Interface changes in a nanobody directed at the NAC-A/B domain protein of Thermoplasma acidophilum

Target, nascent polypeptide-associated complex protein (NAC-A/B domain): RMNSREMRRLMAQMGIKSTEMDDVTKVIFKGKTKDYVIDNAQVTMIEAQGVKTFQVVGTMREVPKEPEE
Starting binder, a nanobody: DVQLVESGGGLVQPGGSLRLSCAYSGSIFSILLVDWYRQAPGKERELVAGILVLGASYADSTNYADSVKGRFTISRDSAKNTVYLQMNSLKPEDTAVYYCNAIQLVIREWYDYWGQGTQVTVSS

Structure prediction before any mutation:
């Protein structure tokens, strides 16, 4: 496990920004044939060079396609 | 539970080239960064180059120490779980043990893993 000081230094050197998205409680992946839902998801956004990537952690369930709206 | 193995070090003359490899294995899901560090005798370990994996459809984000820009190139082969450091125009000042480092994010906690190092010696 990295300490906070080491992590901040590395992020600055690599041009990386990490954001804990605490206001997100659910993530829905809308697939071609079904959707996937993660309730109580823990989401961390990692941003570099203007690109955003996301780590999503939680228990996933498959569901029928959600209606378009 | 990530293992890193460096290879490719050796003795070269000034102006020569080497390619270092870092193979990673084990619980490698969510490895986000792979970096090369080096430590010369009597000096502190320093970051040489790093690569952030941005996904299959995007070019990786790379960063270099000023002392190696234009001479060293970091790259990866995702099919082989291997990161490379191509070192060109080597100088005596590049002599060091080179370490591979991997950074993993697991449930909002950051973990690092280190290889055992590979010696690079640039000498006449």
């Amino acid at each position: 496990r990295m300490n906070s000081r080491e992590m901040r230094r590395l992020m600055a050197q690599m041009g990386i920004k990490s954001t804990e998205m605490d206001d997100v409680t659910k993530v829905i992946f809308k697939g071609k044939t079904k959707d996937y839902v993660i309730d109580n998801a823990q989401v961390t956004m990692i941003e570099a060079q203007g690109v955003k990537t996301f780590q999503v952690v939680g228990t996933m369930r498959e569901v029928p396609k959600e209606p378009e709206e | 539970d990530v293992q890193l193995v460096e290879s490719g070090g050796g003795l070269v003359q000034p102006g020569g080239s080497l390619r270092l490899s870092c193979a990673y294995s084990g619980s490698i899901f969510s490895i986000l960064l792979v970096d090369w560090y080096r430590q010369a005798p009597g000096k502190e370990r320093e970051l040489v180059a790093g690569i952030l994996v941005l996904g299959a459809s995007y070019a990786d984000s790379t960063n270099y120490a000023d002392s190696v820009k234009g001479r060293f190139t970091i790259s990866r082969d995702s099919a082989k779980n291997t990161v490379y450091l191509q070192m060109n125009s080597l100088k005596p000042e590049d002599t060091a043990v080179y370490y591979c480092n991997a950074i993993q994010l697991v449930i909002r906690e950051w973990y690092d893993y280190w290889g055992q190092g590979t010696q690079v010696t640039v000498s006449s």

Residues were numbered sequentially along each chain as shown. All structures and outcomes described here were computed, not measured, so the binding effects are model predictions and experiments might show something different.

The target site combined a helix, neighboring strands and the loops around them. The helix offered a nonpolar, methionine-rich face (M7, L10, M11 and M14), which continued onto I16 and the strand residue I46. Further along the strands lay V51, T53, Q55 and V57. Two acidic residues, E20 and D22, formed a charged patch, and R1 and M2 sat at the chain's start. In the starting model, binder residues L32 and L33 (CDR1) and L52 (CDR2) covered parts of the nonpolar surface, and Y58 (CDR2) lay against target V51. In CDR3, L105 paired through its backbone with target Q55, R108 faced the acidic patch, and W110 rested on M2, M7, M11 and I46. The starting binder served as the first reference. Each mutant was compared with the reference of its moment, which was replaced only when a mutant was predicted to bind better.

1. The first mutant carried Y58W, in CDR2. Given this change, binding to the target was predicted to stay level, and the reference was kept. Y58 had packed against target V51, whereas W58 made no lasting contact with the target. The larger aromatic ring therefore found no clear partner in this model, and the lost contact seemed to cost little.

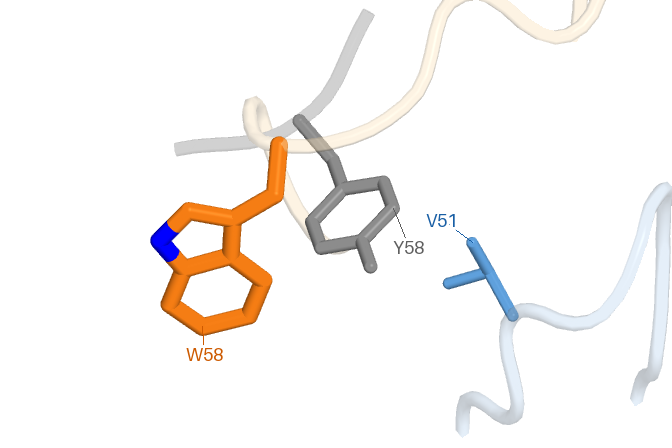
Close-up of Y58W, with the old side chain in gray, the new one in orange and target residue V51 in blue. Each close-up shows one of several predicted models, with close polar atoms joined by dashes; only those that persist from model to model count as bonds in the text.

2. Change: R108V, in CDR3. Predicted effect on the binder's hold on the target: looser, so the reference stayed. R108 had formed salt bridges with target E20 and D22, and its side chain had hydrogen-bonded to the backbone of V43. V108 could not be placed with confidence. A likely reason is charge: valine has none to offer the two acidic residues.

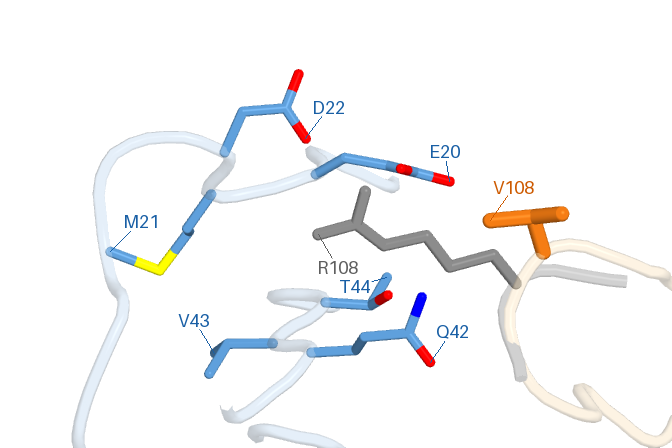
Close-up of R108V, with target residues E20, M21, D22, Q42, V43 and T44.

3. The third mutant carried G50F, in CDR2. Against the target, it was predicted to perform on par with the reference, which was retained. G50 had made only slight contact with target M14, and F50 packed fully against it. Nearby, L33 and I103 gained M11, but L33 lost L10, L47 lost Q13 and N63 lost M14. The new nonpolar contact may simply have been offset by these losses.

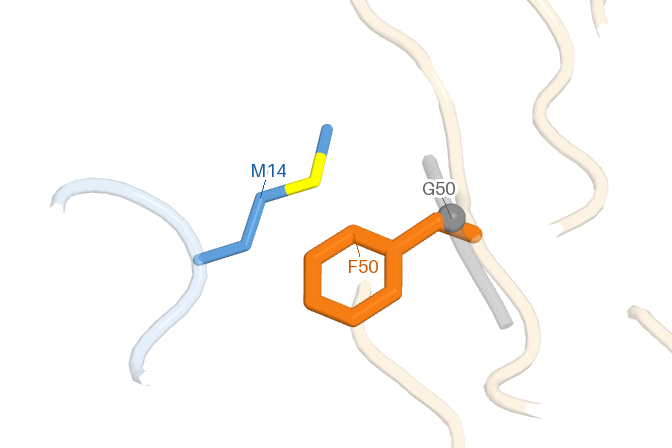
Close-up of G50F, with target residue M14.

4. The next mutant carried L52F, also in CDR2. Its binding to the target was predicted to stay level, and the reference did not change. L52 had packed on target I16, and F52 kept that contact while extending to I46 and A48. The contacts do not explain why this wider nonpolar coverage brought no predicted gain.

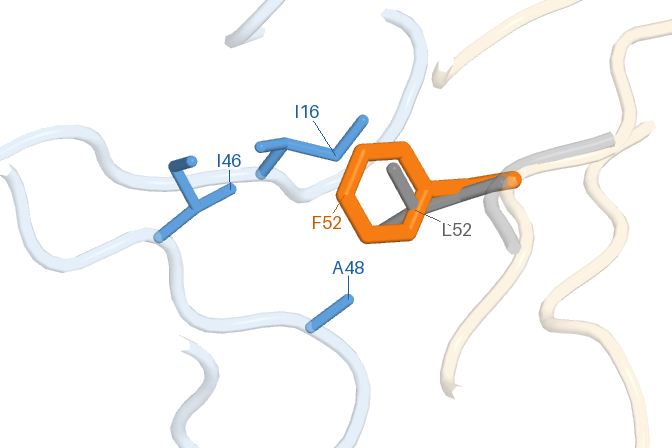
Close-up of L52F, with target residues I16, I46 and A48.

5. Change: Y58V. Predicted effect on the binder's hold on the target: neither tighter nor looser, and the reference was kept. As with W58 in the first mutant, V58 lost the packing on target V51 and settled on nothing else. With two quite different side chains giving the same result, the original tyrosine contact appeared to contribute little in this reference.

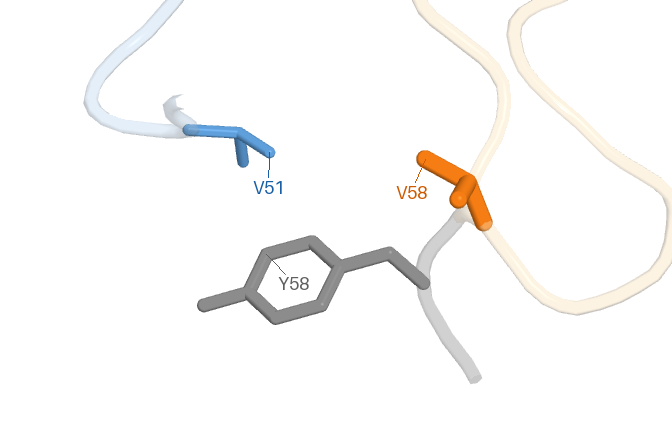
Close-up of Y58V, with target residue V51.

6. This mutant combined G50E in CDR2 with Y111G in CDR3. Against the target, the double mutant was predicted to perform worse than the reference, which stayed in place. G50 had lightly touched target M14, and Y111 had packed on R1; neither replacement could be placed with confidence. A charged glutamate suits a nonpolar methionine poorly, and glycine removes the aromatic ring beside R1, but the pair was tested together and the loss cannot be assigned to either change.

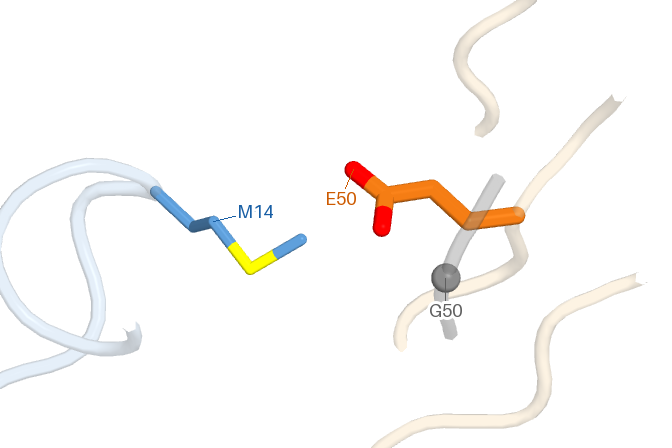
Close-up of G50E, with target residue M14.

7. The seventh mutant carried R108I. Binding to the target was predicted to drop, and the reference was kept. The salt bridges to target E20 and D22 and the side-chain hydrogen bond to the backbone of V43 were again at stake, and I108 had no reliable position. Like valine, isoleucine is nonpolar and uncharged, which probably leaves the acidic patch unanswered.

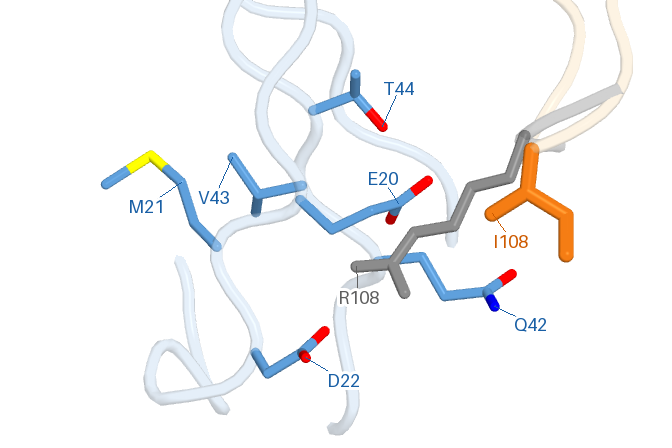
Close-up of R108I, with target residues E20, M21, D22, Q42, V43 and T44.

8. Change: I107L, in CDR3. Predicted effect on the binder's hold on the target: neither tighter nor looser, so the reference stayed. Both I107 and L107 packed on target V57, and neighboring R108 additionally reached Q42. Isoleucine and leucine are similar in size and both nonpolar, which fits the unchanged outcome.

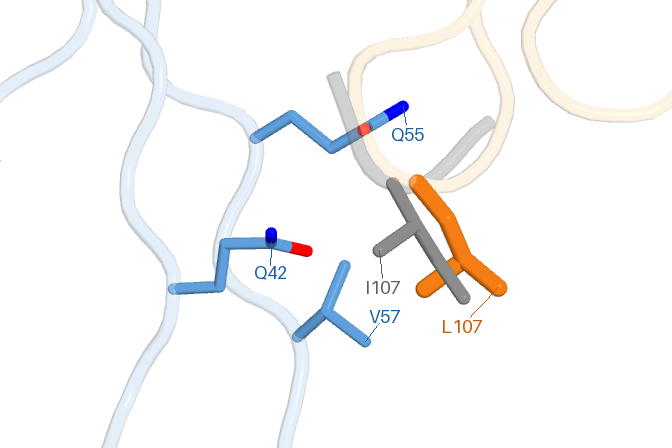
Close-up of I107L, with target residues Q42, Q55 and V57.

9. This mutant combined two CDR2 changes, G50I and L54Y. Against the target, it was predicted to perform better than the reference, and it became the new reference. I50 packed on target L10 and M14, where G50 had barely reached M14. L54 had only brushed A48 and T53, whereas Y54 packed on I46 and T53 and hydrogen-bonded to T53. S30 also gained a hydrogen bond to Q55, while L47, N63 and L105 each lost a contact. Added nonpolar surface at 50 and a side chain both aromatic and polar at 54 may each have helped, but this mutant does not separate them.

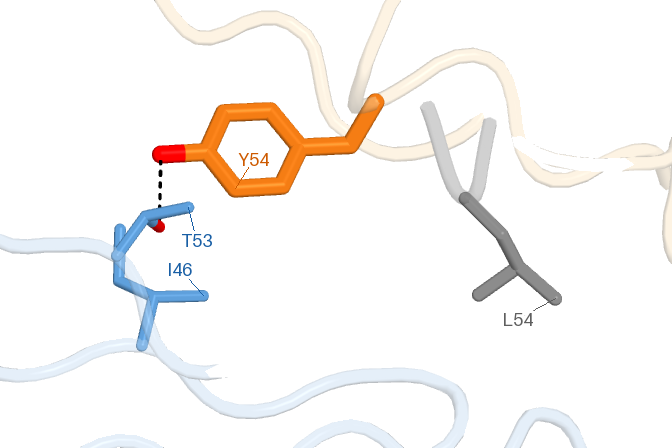
Close-up of L54Y, with the old binder laid onto the new pose and target residues I46 and T53.

10. Built on the new reference, the next mutant paired Y54V in CDR2 with W110L in CDR3. Its binding to the target was predicted to stay level, and the reference was kept. V54 made only slight contacts and lost the hydrogen bond to target T53. L110 kept the packing of W110 on M7 and M11 and added R8. A loss at 54 may have hidden a gain at 110, though the combined result cannot show this.

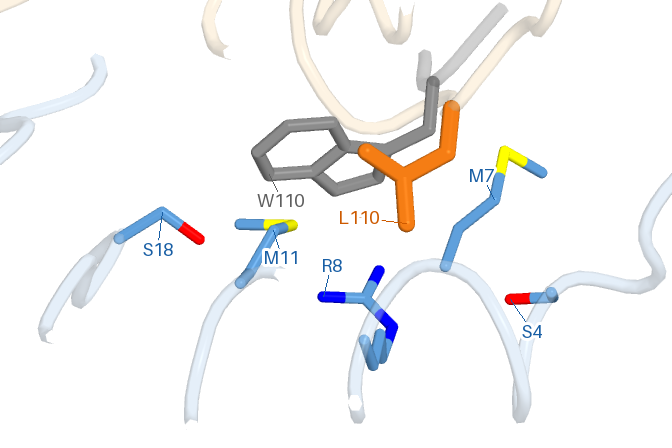
Close-up of W110L, with target residues S4, M7, R8, M11 and S18.

11. Changes: I50G and Y58T, both in CDR2. Predicted effect on the binder's hold on the target: looser, and the reference stayed. I50 had packed on target L10 and M14, and Y58 on Q49 and V51; neither G50 nor T58 kept a steady contact. Both replacements are smaller, so lost packing is a plausible cause, but the share belonging to each position remains unknown.

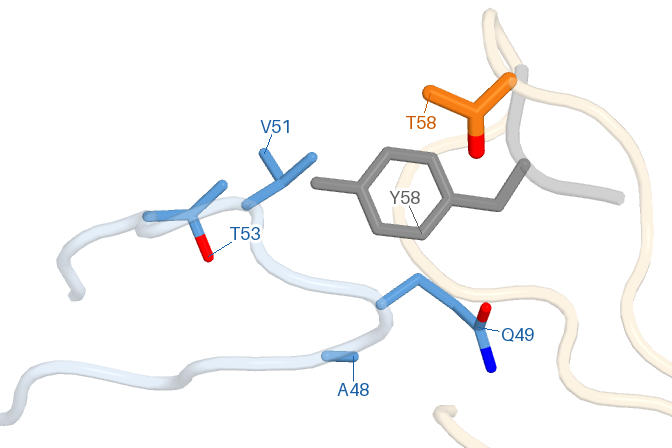
Close-up of Y58T, with target residues A48, Q49, V51 and T53.

12. The twelfth mutant carried Y54H. Against the target, it was predicted to perform worse than the reference, which was retained. H54 still packed on target T53, but it lost both the contact with I46 and the hydrogen bond to T53. L105 regained contacts with T44 and Q55, evidently without making up the difference. Histidine's smaller, more polar ring probably suits nonpolar I46 less well than tyrosine does.

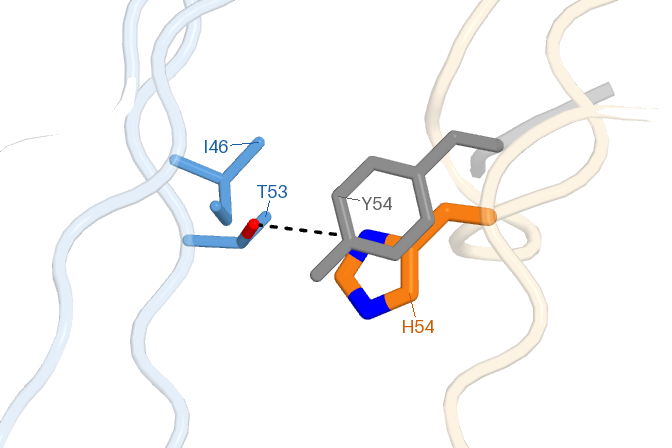
Close-up of Y54H, with target residues I46 and T53.

13. The next mutant carried L105F, in CDR3. Binding to the target was predicted to drop, and the reference was kept. F105 retained the packing on target I46 and the backbone hydrogen bond to Q55, and it added packing on T44 and Q55. Its own contacts therefore do not explain the loss. Elsewhere, L32 lost I16, Y37 lost M2 and Y58 lost Q49, so the bulkier ring may have disturbed its surroundings.

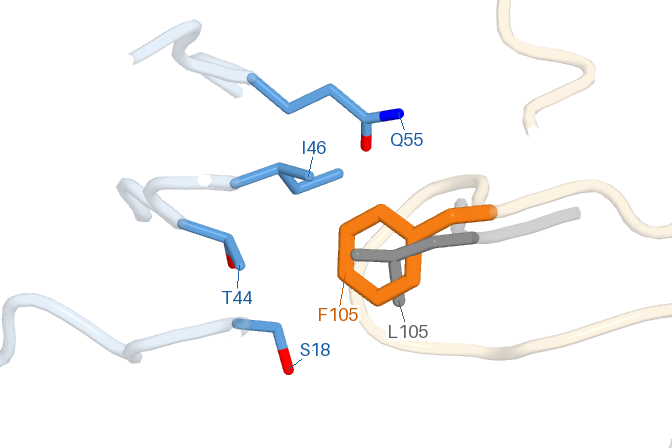
Close-up of L105F, with target residues S18, T44, I46 and Q55.

14. Change: Y58W, now made beside I50 and Y54. Predicted effect on the binder's hold on the target: tighter, and this mutant became the reference. Y58 had packed on target Q49 and V51; W58 covered A48 and T53 as well. In the first mutant the same tryptophan had found no steady contact. Its larger aromatic surface thus seemed useful only once the surrounding interface let it settle.

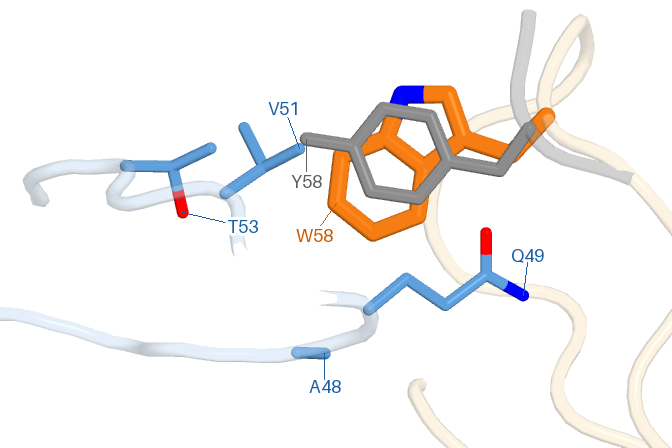
Close-up of Y58W, with target residues A48, Q49, V51 and T53.

15. The following mutant carried Y54F. Against the target, it was predicted to perform far worse than the reference, which stayed in place. F54 still packed on target I46 and T53, but the hydrogen bond to T53 was gone. L33 also lost L10 and I16. Phenylalanine differs from tyrosine only in lacking the hydroxyl, so the missing polar contact is the likeliest starting point for this large loss.

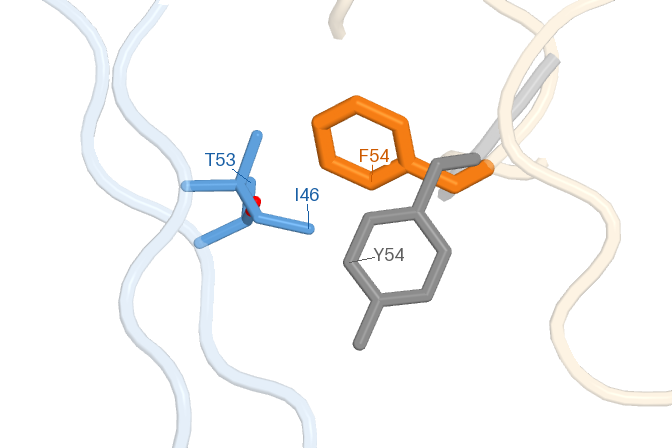
Close-up of Y54F, with the old binder laid onto the new pose and target residues I46 and T53.

16. The last mutant carried W110L alone. Its binding to the target was predicted to rise, and it became the reference. L110 kept the contacts of W110 with target M7 and M11 and added R8, while L32 gained M11 and I103 lost it. A smaller, flexible nonpolar side chain may suit this methionine-rich surface better than a bulky ring.

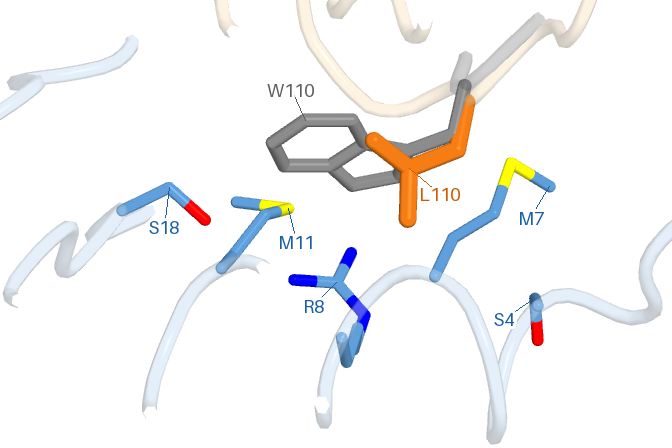
Close-up of W110L, with target residues S4, M7, R8, M11 and S18.

The best design overall was therefore this last mutant, which carried G50I, L54Y, Y58W and W110L. It was predicted to bind far better than the starting binder, with moderate confidence in the modelled interface.

Final binder: DVQLVESGGGLVQPGGSLRLSCAYSGSIFSILLVDWYRQAPGKERELVAIILVYGASWADSTNYADSVKGRFTISRDSAKNTVYLQMNSLKPEDTAVYYCNAIQLVIRELYDYWGQGTQVTVSS

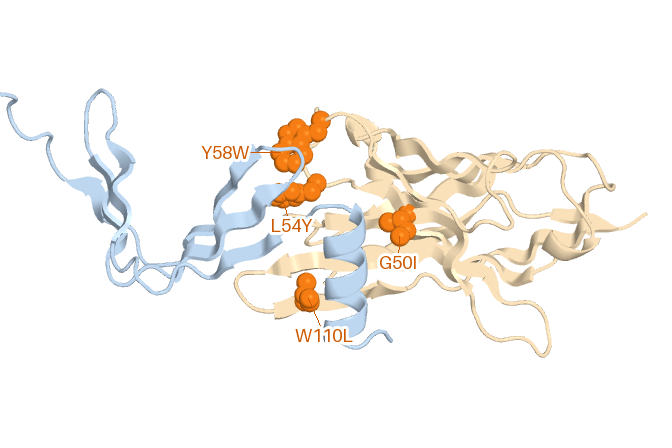
The whole final complex, with the target in pale blue, the binder in pale orange and the side chains that differ from the start as orange spheres.

Taken together, the predictions favor a binder that answers each part of this site with matching chemistry. Position 108 needs a positive charge facing target E20 and D22; both nonpolar replacements were predicted to weaken binding. Position 54 favors tyrosine, which joins aromatic packing on I46 and T53 to a hydrogen bond with T53. Histidine and phenylalanine each lost part of that combination and were predicted to bind less well, while valine was tested only alongside W110L.

Along the helix, position 110 favors leucine over tryptophan. Position 50 appears to favor isoleucine near L10 and M14, although its gain came together with L54Y and its reversal together with Y58T; phenylalanine there gave no predicted benefit. Position 58 favors tryptophan over A48, Q49, V51 and T53, but only in the later setting with I50 and Y54. Position 105 favors leucine over phenylalanine, while 52 and 107 tolerated the single nonpolar exchange tried at each. L32, L33 and I103 also cover the nonpolar surface in the final model, but they were never varied.

The predictions advise against removing the charge at 108, dropping the hydroxyl at 54 or adding bulk at 105. They also give a weaker warning against glutamate at 50, which was tried only together with Y111G.